The target was bacterial AhpF, possibly a single domain of it.

Target sequence: MIQIDVPGFGELRLSHLVMDYNGTMACDGRLIDGVEALVRKVAQDLEVHVVTADTFGRVAQAVEGLPVSLHILGRKAQDLAKKEYVTTLGTSAVVSMGNGRNDGPMLKASRLGIALVQDEGASVTTLVSADIVCKEISHALALLLNPERLVATLRT

Starting minibinder sequence: SREEEIIEDLRGTLYYMEKKAHNFPAEHIEVLREAVEALEAGAGAGEVRRFLRRMRRVDVGSVKDVPNLKELIEDNLEELIRLKEQ

Co-folded model of the target and the binder:
């Protein structure tokens, strides 16, 4: 669990990290360099979840051996499916990461939403739904490893 | 190619199911295994249709791990049929 008080933003009591795969953890279908090591460190304090829809087998192979839970989204709209998934975990305990338009509802519903603007781009709707924007997944994961960065970014 | 990408995804799915075989009906794994083997051997649309029909008949009522996986596999087989008939 990550537990820290952020003046003006409130107390964070995070138990779950939920990430989309493509455009978030991966570029062109391949895990971004350094993500594996950072995910292993984050997994010491958080349950790590990877959500996917239409590339399950390739994602499953790519994250093999990582301490993550892998979840297939249903046939309904992916934006609602992602939001529904974080709701089942308890949104107050979730930090989520994404870049695509269908990540927006998940980021907004989560206690902490982090939008990523990487080589595959990011949706403006998703940026507006987030609490924090990072230029690299490594920086986003590092926020969770160095919670004082969260205080500095979010405090009033 | 698009066909090769879908076959690769089905192969990865099969690998996942085999590693967690206790979570899936044996018939579910068997049909997918046979389909992947046939696709890698160059199966045509007609053969893929037969695998799709077999997959649709699989009873997954007790599957707990990945509830939408059967539908995902069926959608991939349907797309392969469409691509092979072009």
């Amino acid at each position: 669990m990550i537990q820290i008080d952020v003046p003006g933003f409130g107390e964070l009591r995070l138990s779950h990290l939920v990430m989309d795969y493509n455009g978030t953890m991966a570029c062109d279908g391949r895990l971004i360099d350094g993500v594996e090591a950072l995910v292993r460190k984050v997994a010491q304090d958080l349950e790590v979840h990877v959500v996917t829809a239409d590339t399950f087998g390739r994602v499953a192979q790519a994250v093999e051996g990582l301490p993550v839970s892998l979840h297939i989204l249903g046939r309904k709209a992916q934006d609602l499916a992602k939001k529904e998934y974080v709701t089942t975990l308890g949104t107050s305990a979730v930090v989520s990461m994404g870049n695509g338009r269908n990540d927006g509802p998940m980021l907004k519903a989560s206690r902490l939403g982090i939008a990523l603007v990487q080589d595959e781009g990011a949706s403006v709707t998703t940026l507006v739904s987030a609490d924090i924007v990072c230029k690299e997944i490594s920086h986003a994961l590092a926020l969770l490893l160095n919670p004082e960065r969260l205080v500095a970014t979010l405090r009033t | 190619s698009r066909e090769e990408e879908i076959i690769e995804d089905l192969r990865g799915t099969l690998y996942y199911m085999e590693k967690k075989a206790h979570n899936f009906p044996a018939e579910h794994i068997e049909v997918l295994r046979e389909a992947v083997e046939a696709l890698e051997a160059g199966a045509g649309a007609g053969e893929v249709r037969r695998f799709l029909r077999r997959m649709r008949r699989v009873d997954v009522g007790s599957v707990k791990d990945v509830p939408n996986l059967k539908e995902l596999i069926e959608d991939n087989l349907e797309e392969l049929i469409r691509l092979k008939e072009q």

All structures and effects described here were predicted computationally, and none was confirmed by experiment.

The first variant carried p.Arg82Gln, in helix 4 of the binder, where the arginine had no stable contact with the target. By the model, it was about as likely to bind as the starting sequence, which remained the working design. Gln82 also made no lasting contact, and a new hydrogen bond between binder Asn76 and target Arg75 brought no evident benefit.

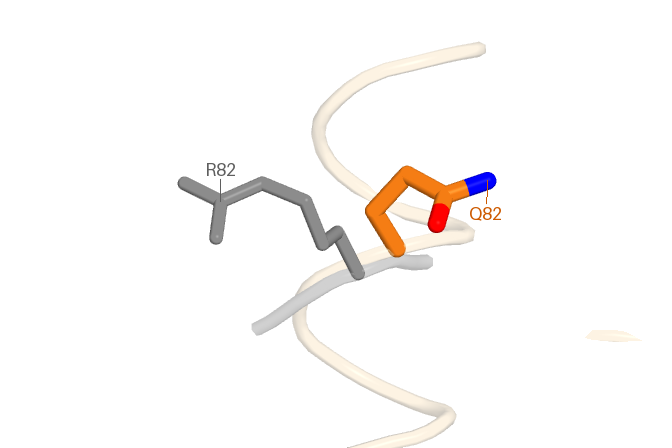
Binder mutation p.Arg82Gln, with the old side chain in gray and the new in orange; target residues, blue in other close-ups, are too distant to appear. Only one of the repeated predictions is pictured each time, with dashes for its possible hydrogen bonds; the discussion ignores those that don't recur across predictions.

The mutation p.Lys20Arg replaced a loop lysine that did not engage the target. The predicted likelihood of binding was essentially unchanged, and the lysine was kept. Arg20 preserved the positive charge and likewise found no steady partner.

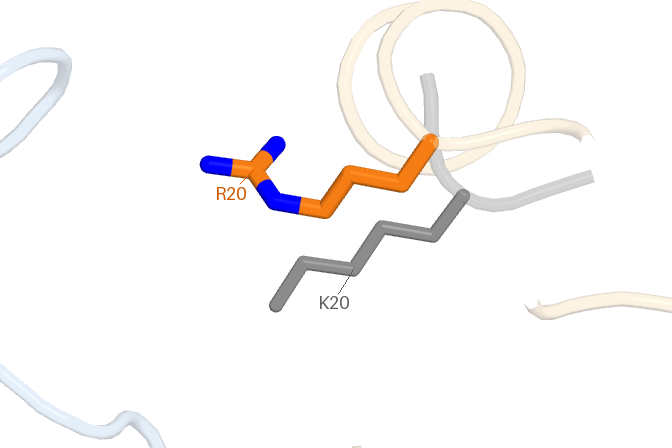
The p.Lys20Arg site, with no target residue near enough to draw.

In helix 1, p.Lys19Ser removed a lysine that formed a salt bridge with target Glu64. The model found binding about equally likely, and the mutation was not adopted. Ser19 made no stable contact, and the bridge from binder Asp75 to target Arg75 also disappeared, suggesting that neither ion pair contributed much in this design.

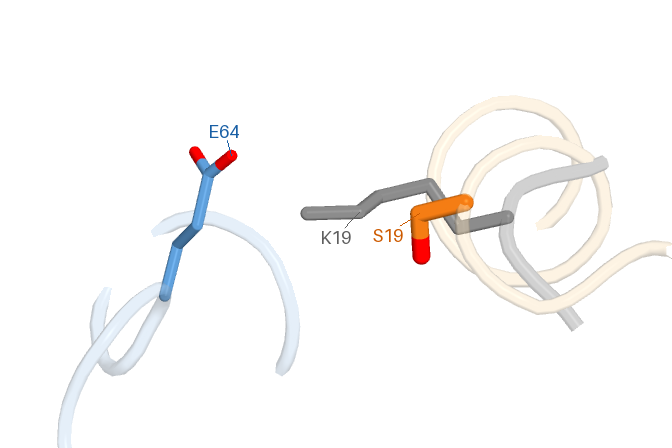
Binder p.Lys19Ser beside target Glu64.

The variant p.Glu5Tyr/p.Leu69Tyr altered a helix 1 glutamate that grazed target Arg58 and a helix 4 leucine that rested against target Phe56 and Ile72. It was far less likely to bind, by the model, and was discarded. No reliable binding arrangement emerged. Tyr69 may have been too bulky or polar for that hydrophobic contact, but the two mutations could not be separated.

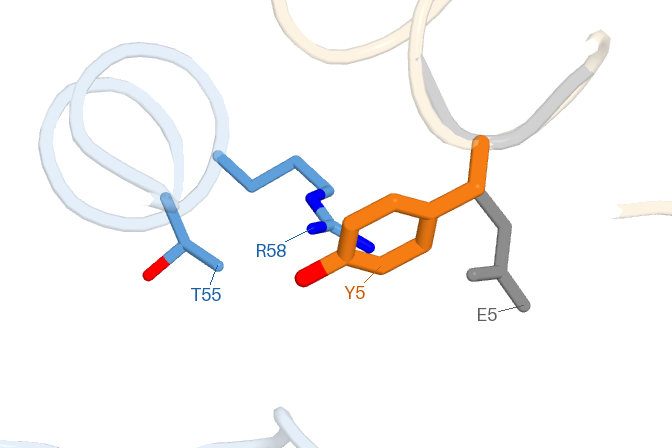
Binder p.Glu5Tyr, overlaid on the earlier design's pose, with target Thr55 and Arg58.

With p.Thr13Asn, a helix 1 threonine lying against target Phe56 became asparagine. Predicted binding became far less likely, so the threonine stayed. The model could not place this variant with confidence. Threonine offers a methyl group to an aromatic ring, and the more polar amide of asparagine probably made a poor substitute.

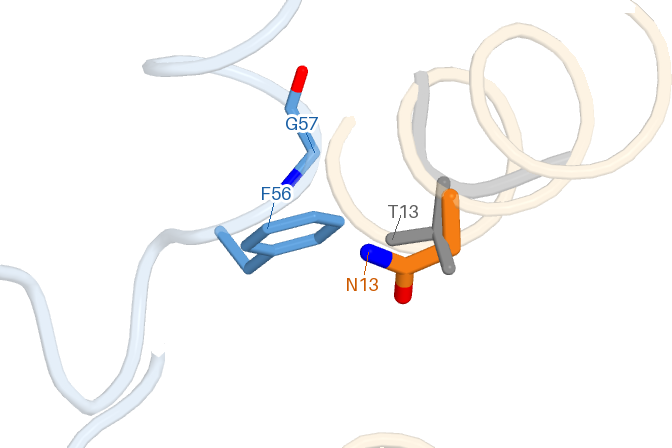
Binder p.Thr13Asn, overlaid on the earlier design's pose, with target Phe56 and Gly57.

Also in helix 1, p.Tyr15Leu replaced a tyrosine that leaned on target Glu64 and hydrogen-bonded to it. This variant was more likely to bind, by the model, and became the working design. Leu15 settled against target Gln61, which also gained a hydrogen bond with the backbone of binder Gly12. The smaller side chain may have let the helix sit more snugly, outweighing the lost tyrosine contacts.

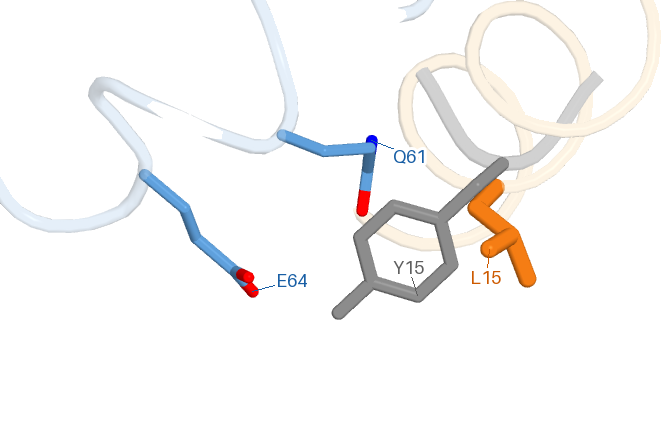
Binder p.Tyr15Leu with target Gln61 and Glu64.

The mutation p.Leu69Phe put an aromatic ring where leucine had touched target Phe56 and Ile72. The model judged binding far less likely, and the leucine was retained. Phe69 only brushed Phe56 and no longer met Ile72. New contacts formed with target Val68 and Leu70, while those from binder Gly12 and Leu15 to target Gln61 were lost, as was a salt bridge from binder Asp9 to target Arg58. Such scattered changes suggested that the rigid ring had displaced the binder.

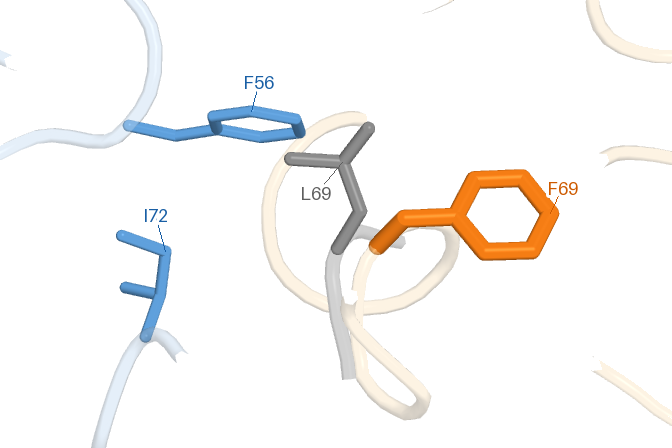
Binder p.Leu69Phe with target Phe56 and Ile72.

In p.Thr13Tyr/p.Asp75Trp, large aromatics replaced the threonine on target Phe56 and a helix 4 aspartate then in marginal contact with target Arg75. The pair was far less likely to bind in the prediction and was dropped. Its placement on the target was uncertain. Crowding at position 13 would fit the earlier sensitivity of that site, although Trp75 could also have contributed.

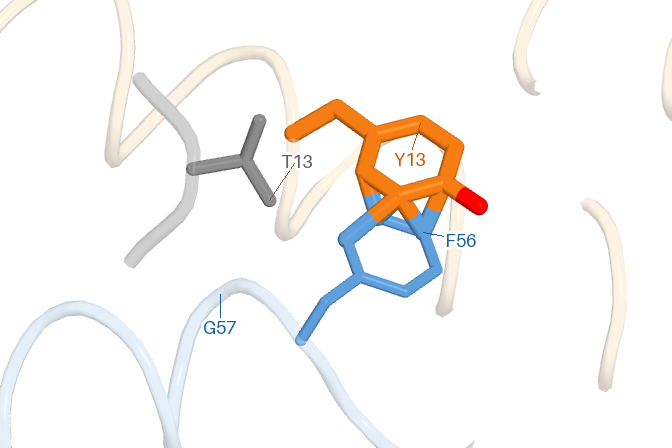
Binder p.Thr13Tyr with target Phe56 and Gly57.

The leucine contacting target Phe56 and Ile72 was next changed by p.Leu69Met. Binding was about as likely as before, by the model, and the working design stood. Met69 maintained both contacts, presumably because a flexible nonpolar chain of similar volume could fit where a ring could not.

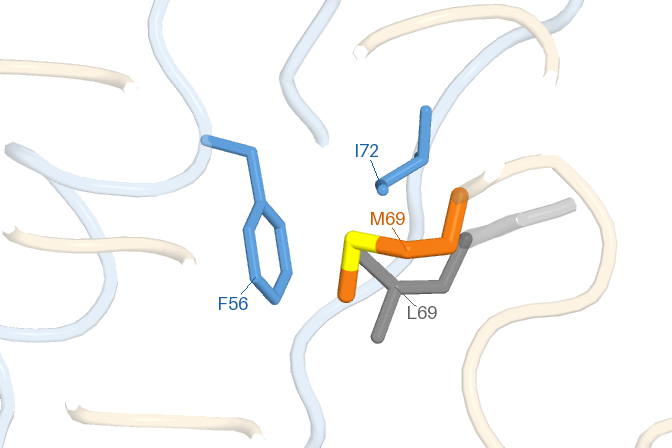
Binder p.Leu69Met with target Phe56 and Ile72.

The variant p.Glu8Gln/p.Leu69Phe neutralized a helix 1 glutamate lying against target Arg58 and again replaced the leucine on target Phe56 and Ile72. The model rated it far less likely to bind, and it was set aside. No dependable complex was obtained. Phe69 had been damaging alone and could account for the result, leaving the effect of Gln8 unknown.

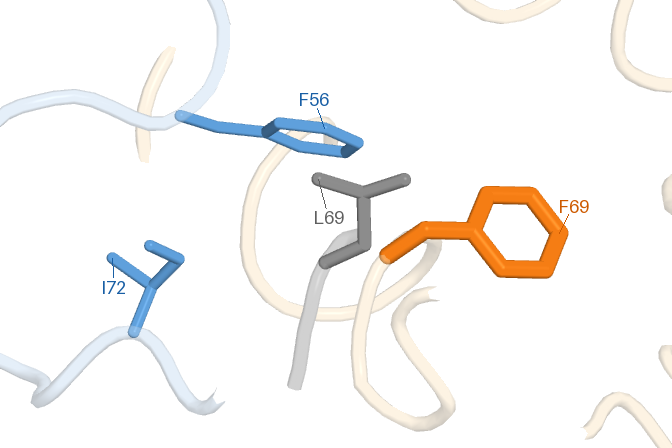
The p.Leu69Phe site of the double variant, with target Phe56 and Ile72.

The mutation p.Lys20Arg was then made in the Leu15 background, where the loop lysine still lacked a stable target contact. By the model, the variant was more likely to bind, and it was carried forward. Arg20 formed a salt bridge with target Glu64, while binder Lys19 lost its own. Because the same mutation had been neutral alongside Tyr15, removing that tyrosine had plausibly opened Glu64 to the longer arginine side chain.

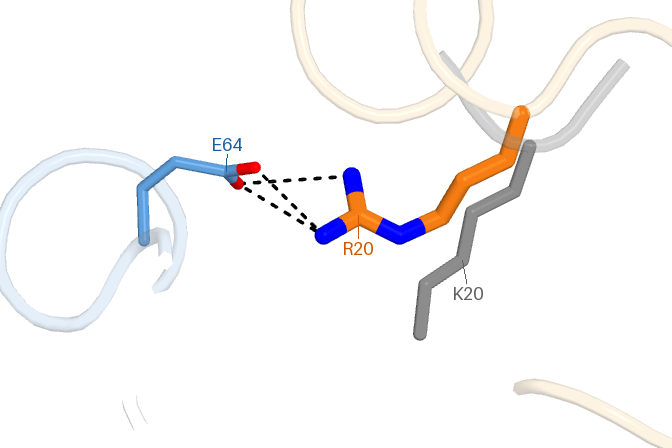
Binder p.Lys20Arg with target Glu64.

The pair p.Asp9Tyr/p.Arg82Asp changed the noncontacting Arg82 together with Asp9 in helix 1. That aspartate touched target Thr55 and Gly57, accepted hydrogen bonds from the backbone of target Gly57 and Arg58, and paired with the charge of Arg58. Predicted binding was far less likely, and neither mutation was kept. The model found no convincing orientation for the binder. Loss of the compact carboxylate at position 9 was the likelier cause, since tyrosine could hardly reproduce its network, but the charge reversal at position 82 was not tested alone.

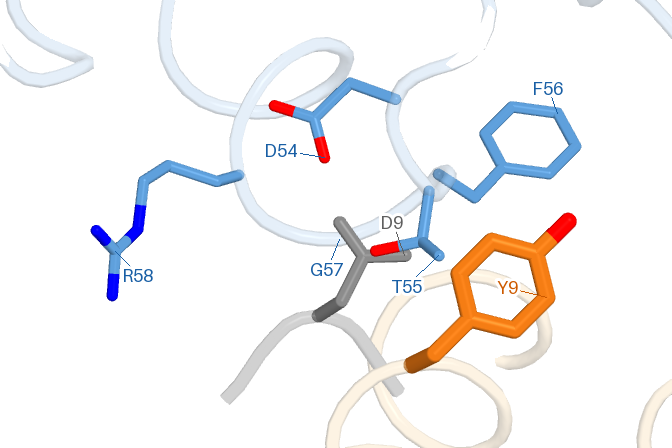
Binder p.Asp9Tyr with target Asp54, Thr55, Phe56, Gly57 and Arg58.

Two helix 4 residues without steady target contacts were replaced in p.Asn76Gln/p.Lys84Leu. The model found this variant more likely to bind, and both mutations entered the working design. Gln76 just reached target Asp54, and Leu84 had no stable partner, so the contacts did not explain the gain. Glutamine favors helices more than asparagine does and might have steadied helix 4, but neither mutation could be credited individually.

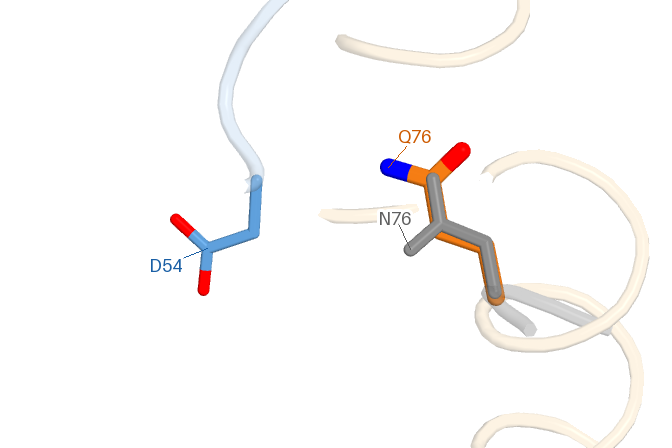
Binder p.Asn76Gln with target Asp54.

In helix 3, p.Arg50Glu reversed the charge of a residue that had no persistent target contact. The modelled likelihood of binding hardly moved, and the arginine was kept. Glu50 did not engage the target either, which probably explained the tolerance.

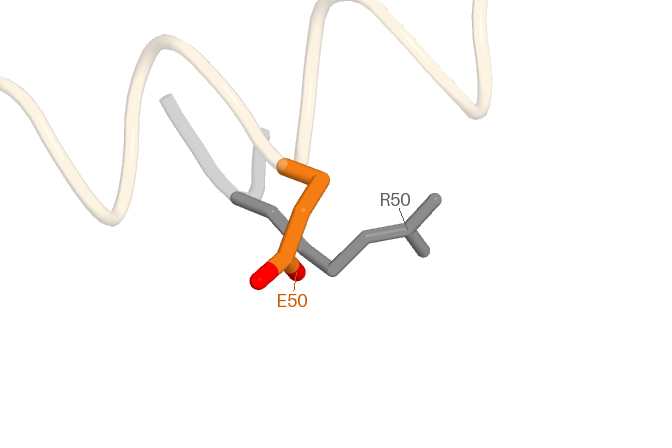
The p.Arg50Glu site, with no target residue within drawing distance.

The mutation p.Asn23Leu placed a hydrophobic side chain at a loop position that lacked a target partner. This variant was about as likely to bind, by the model, and was not retained. Leu23 found no target surface to settle on and apparently added nothing to the interface.

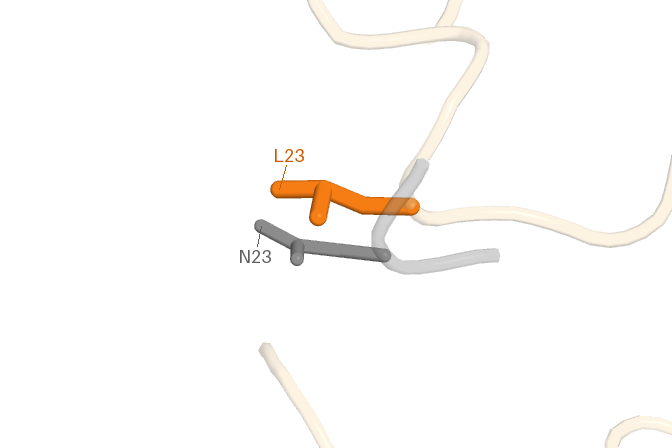
The p.Asn23Leu site, with no target residue close enough to show.

With p.Leu72Val, a helix 4 leucine spanning target Asp54, Phe56 and Ile72 was shortened. Binding became far less likely in the model, and the mutation was rejected. Binder Val72 reached only target Ile72, with which binder Leu69 lost contact. Valine, shorter and less suited to a helix, seemed to loosen the surrounding hydrophobic cluster.

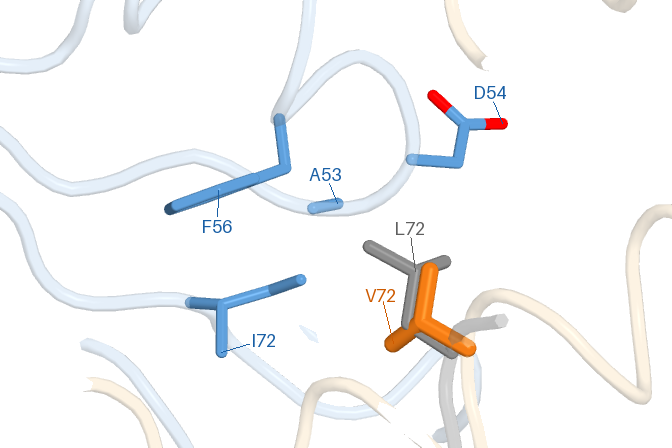
Binder p.Leu72Val with target Ala53, Asp54, Phe56 and Ile72.

In helix 2, p.His28Phe replaced a histidine that made no sustained contact with the target. The model considered binding about equally likely, so the working design was unchanged. Phe28 also lacked a partner, consistent with a position outside the interface.

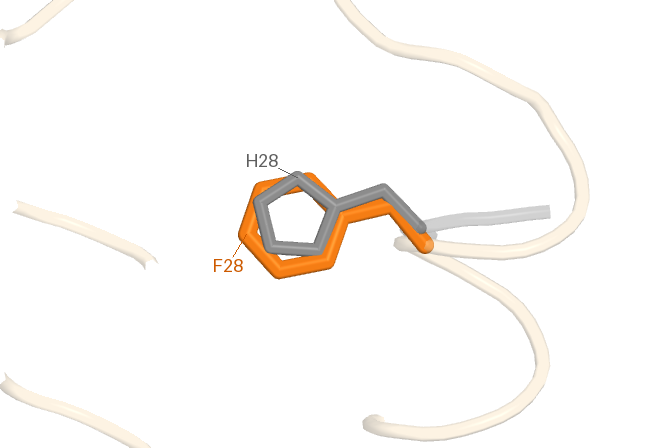
The p.His28Phe site, with no target residue near enough to appear.

The best design overall was p.Tyr15Leu/p.Lys20Arg/p.Asn76Gln/p.Lys84Leu. By the model, it was far more likely to bind than the starting design, and its interface was predicted with confidence.

Final minibinder sequence: SREEEIIEDLRGTLLYMEKRAHNFPAEHIEVLREAVEALEAGAGAGEVRRFLRRMRRVDVGSVKDVPNLKELIEDQLEELIRLLEQ

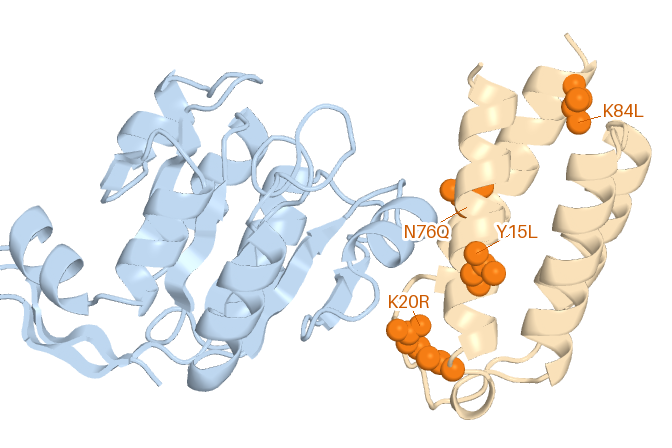
The whole final complex, with the target in pale blue, the binder in pale orange and the side chains that differ from the start as orange spheres.

Taken together, the predictions favored a binder that covered target Phe56 and Ile72 with closely fitted, largely nonpolar side chains. Binder Thr13 and Tyr16 met Phe56, while binder Val66, Leu69 and Leu72 touched both target residues. Position 69 accepted leucine or methionine, position 72 preferred leucine to valine, and position 13 preferred threonine to asparagine. Tyr16 and Val66 were never varied, nor was binder Asn68, which hydrogen-bonded to the backbone of target Ile72.

Around this core, the predictions favored leucine at binder position 15 against target Gln61 and, with that leucine present, arginine at position 20 paired with target Glu64. They also supported keeping binder Asp9 against the backbone of target Gly57 and Arg58, and including Gln76 with Leu84, although both conclusions rested on double variants. The salt bridges of binder Lys19 and Asp75 appeared dispensable in the starting design, and single mutations at noncontacting positions 23, 28, 50 and 82 offered little. The changes to avoid, by the model, were an aromatic ring at position 69, shortening to valine at position 72, an amide at position 13 and, less certainly, tyrosine at position 9 or 13.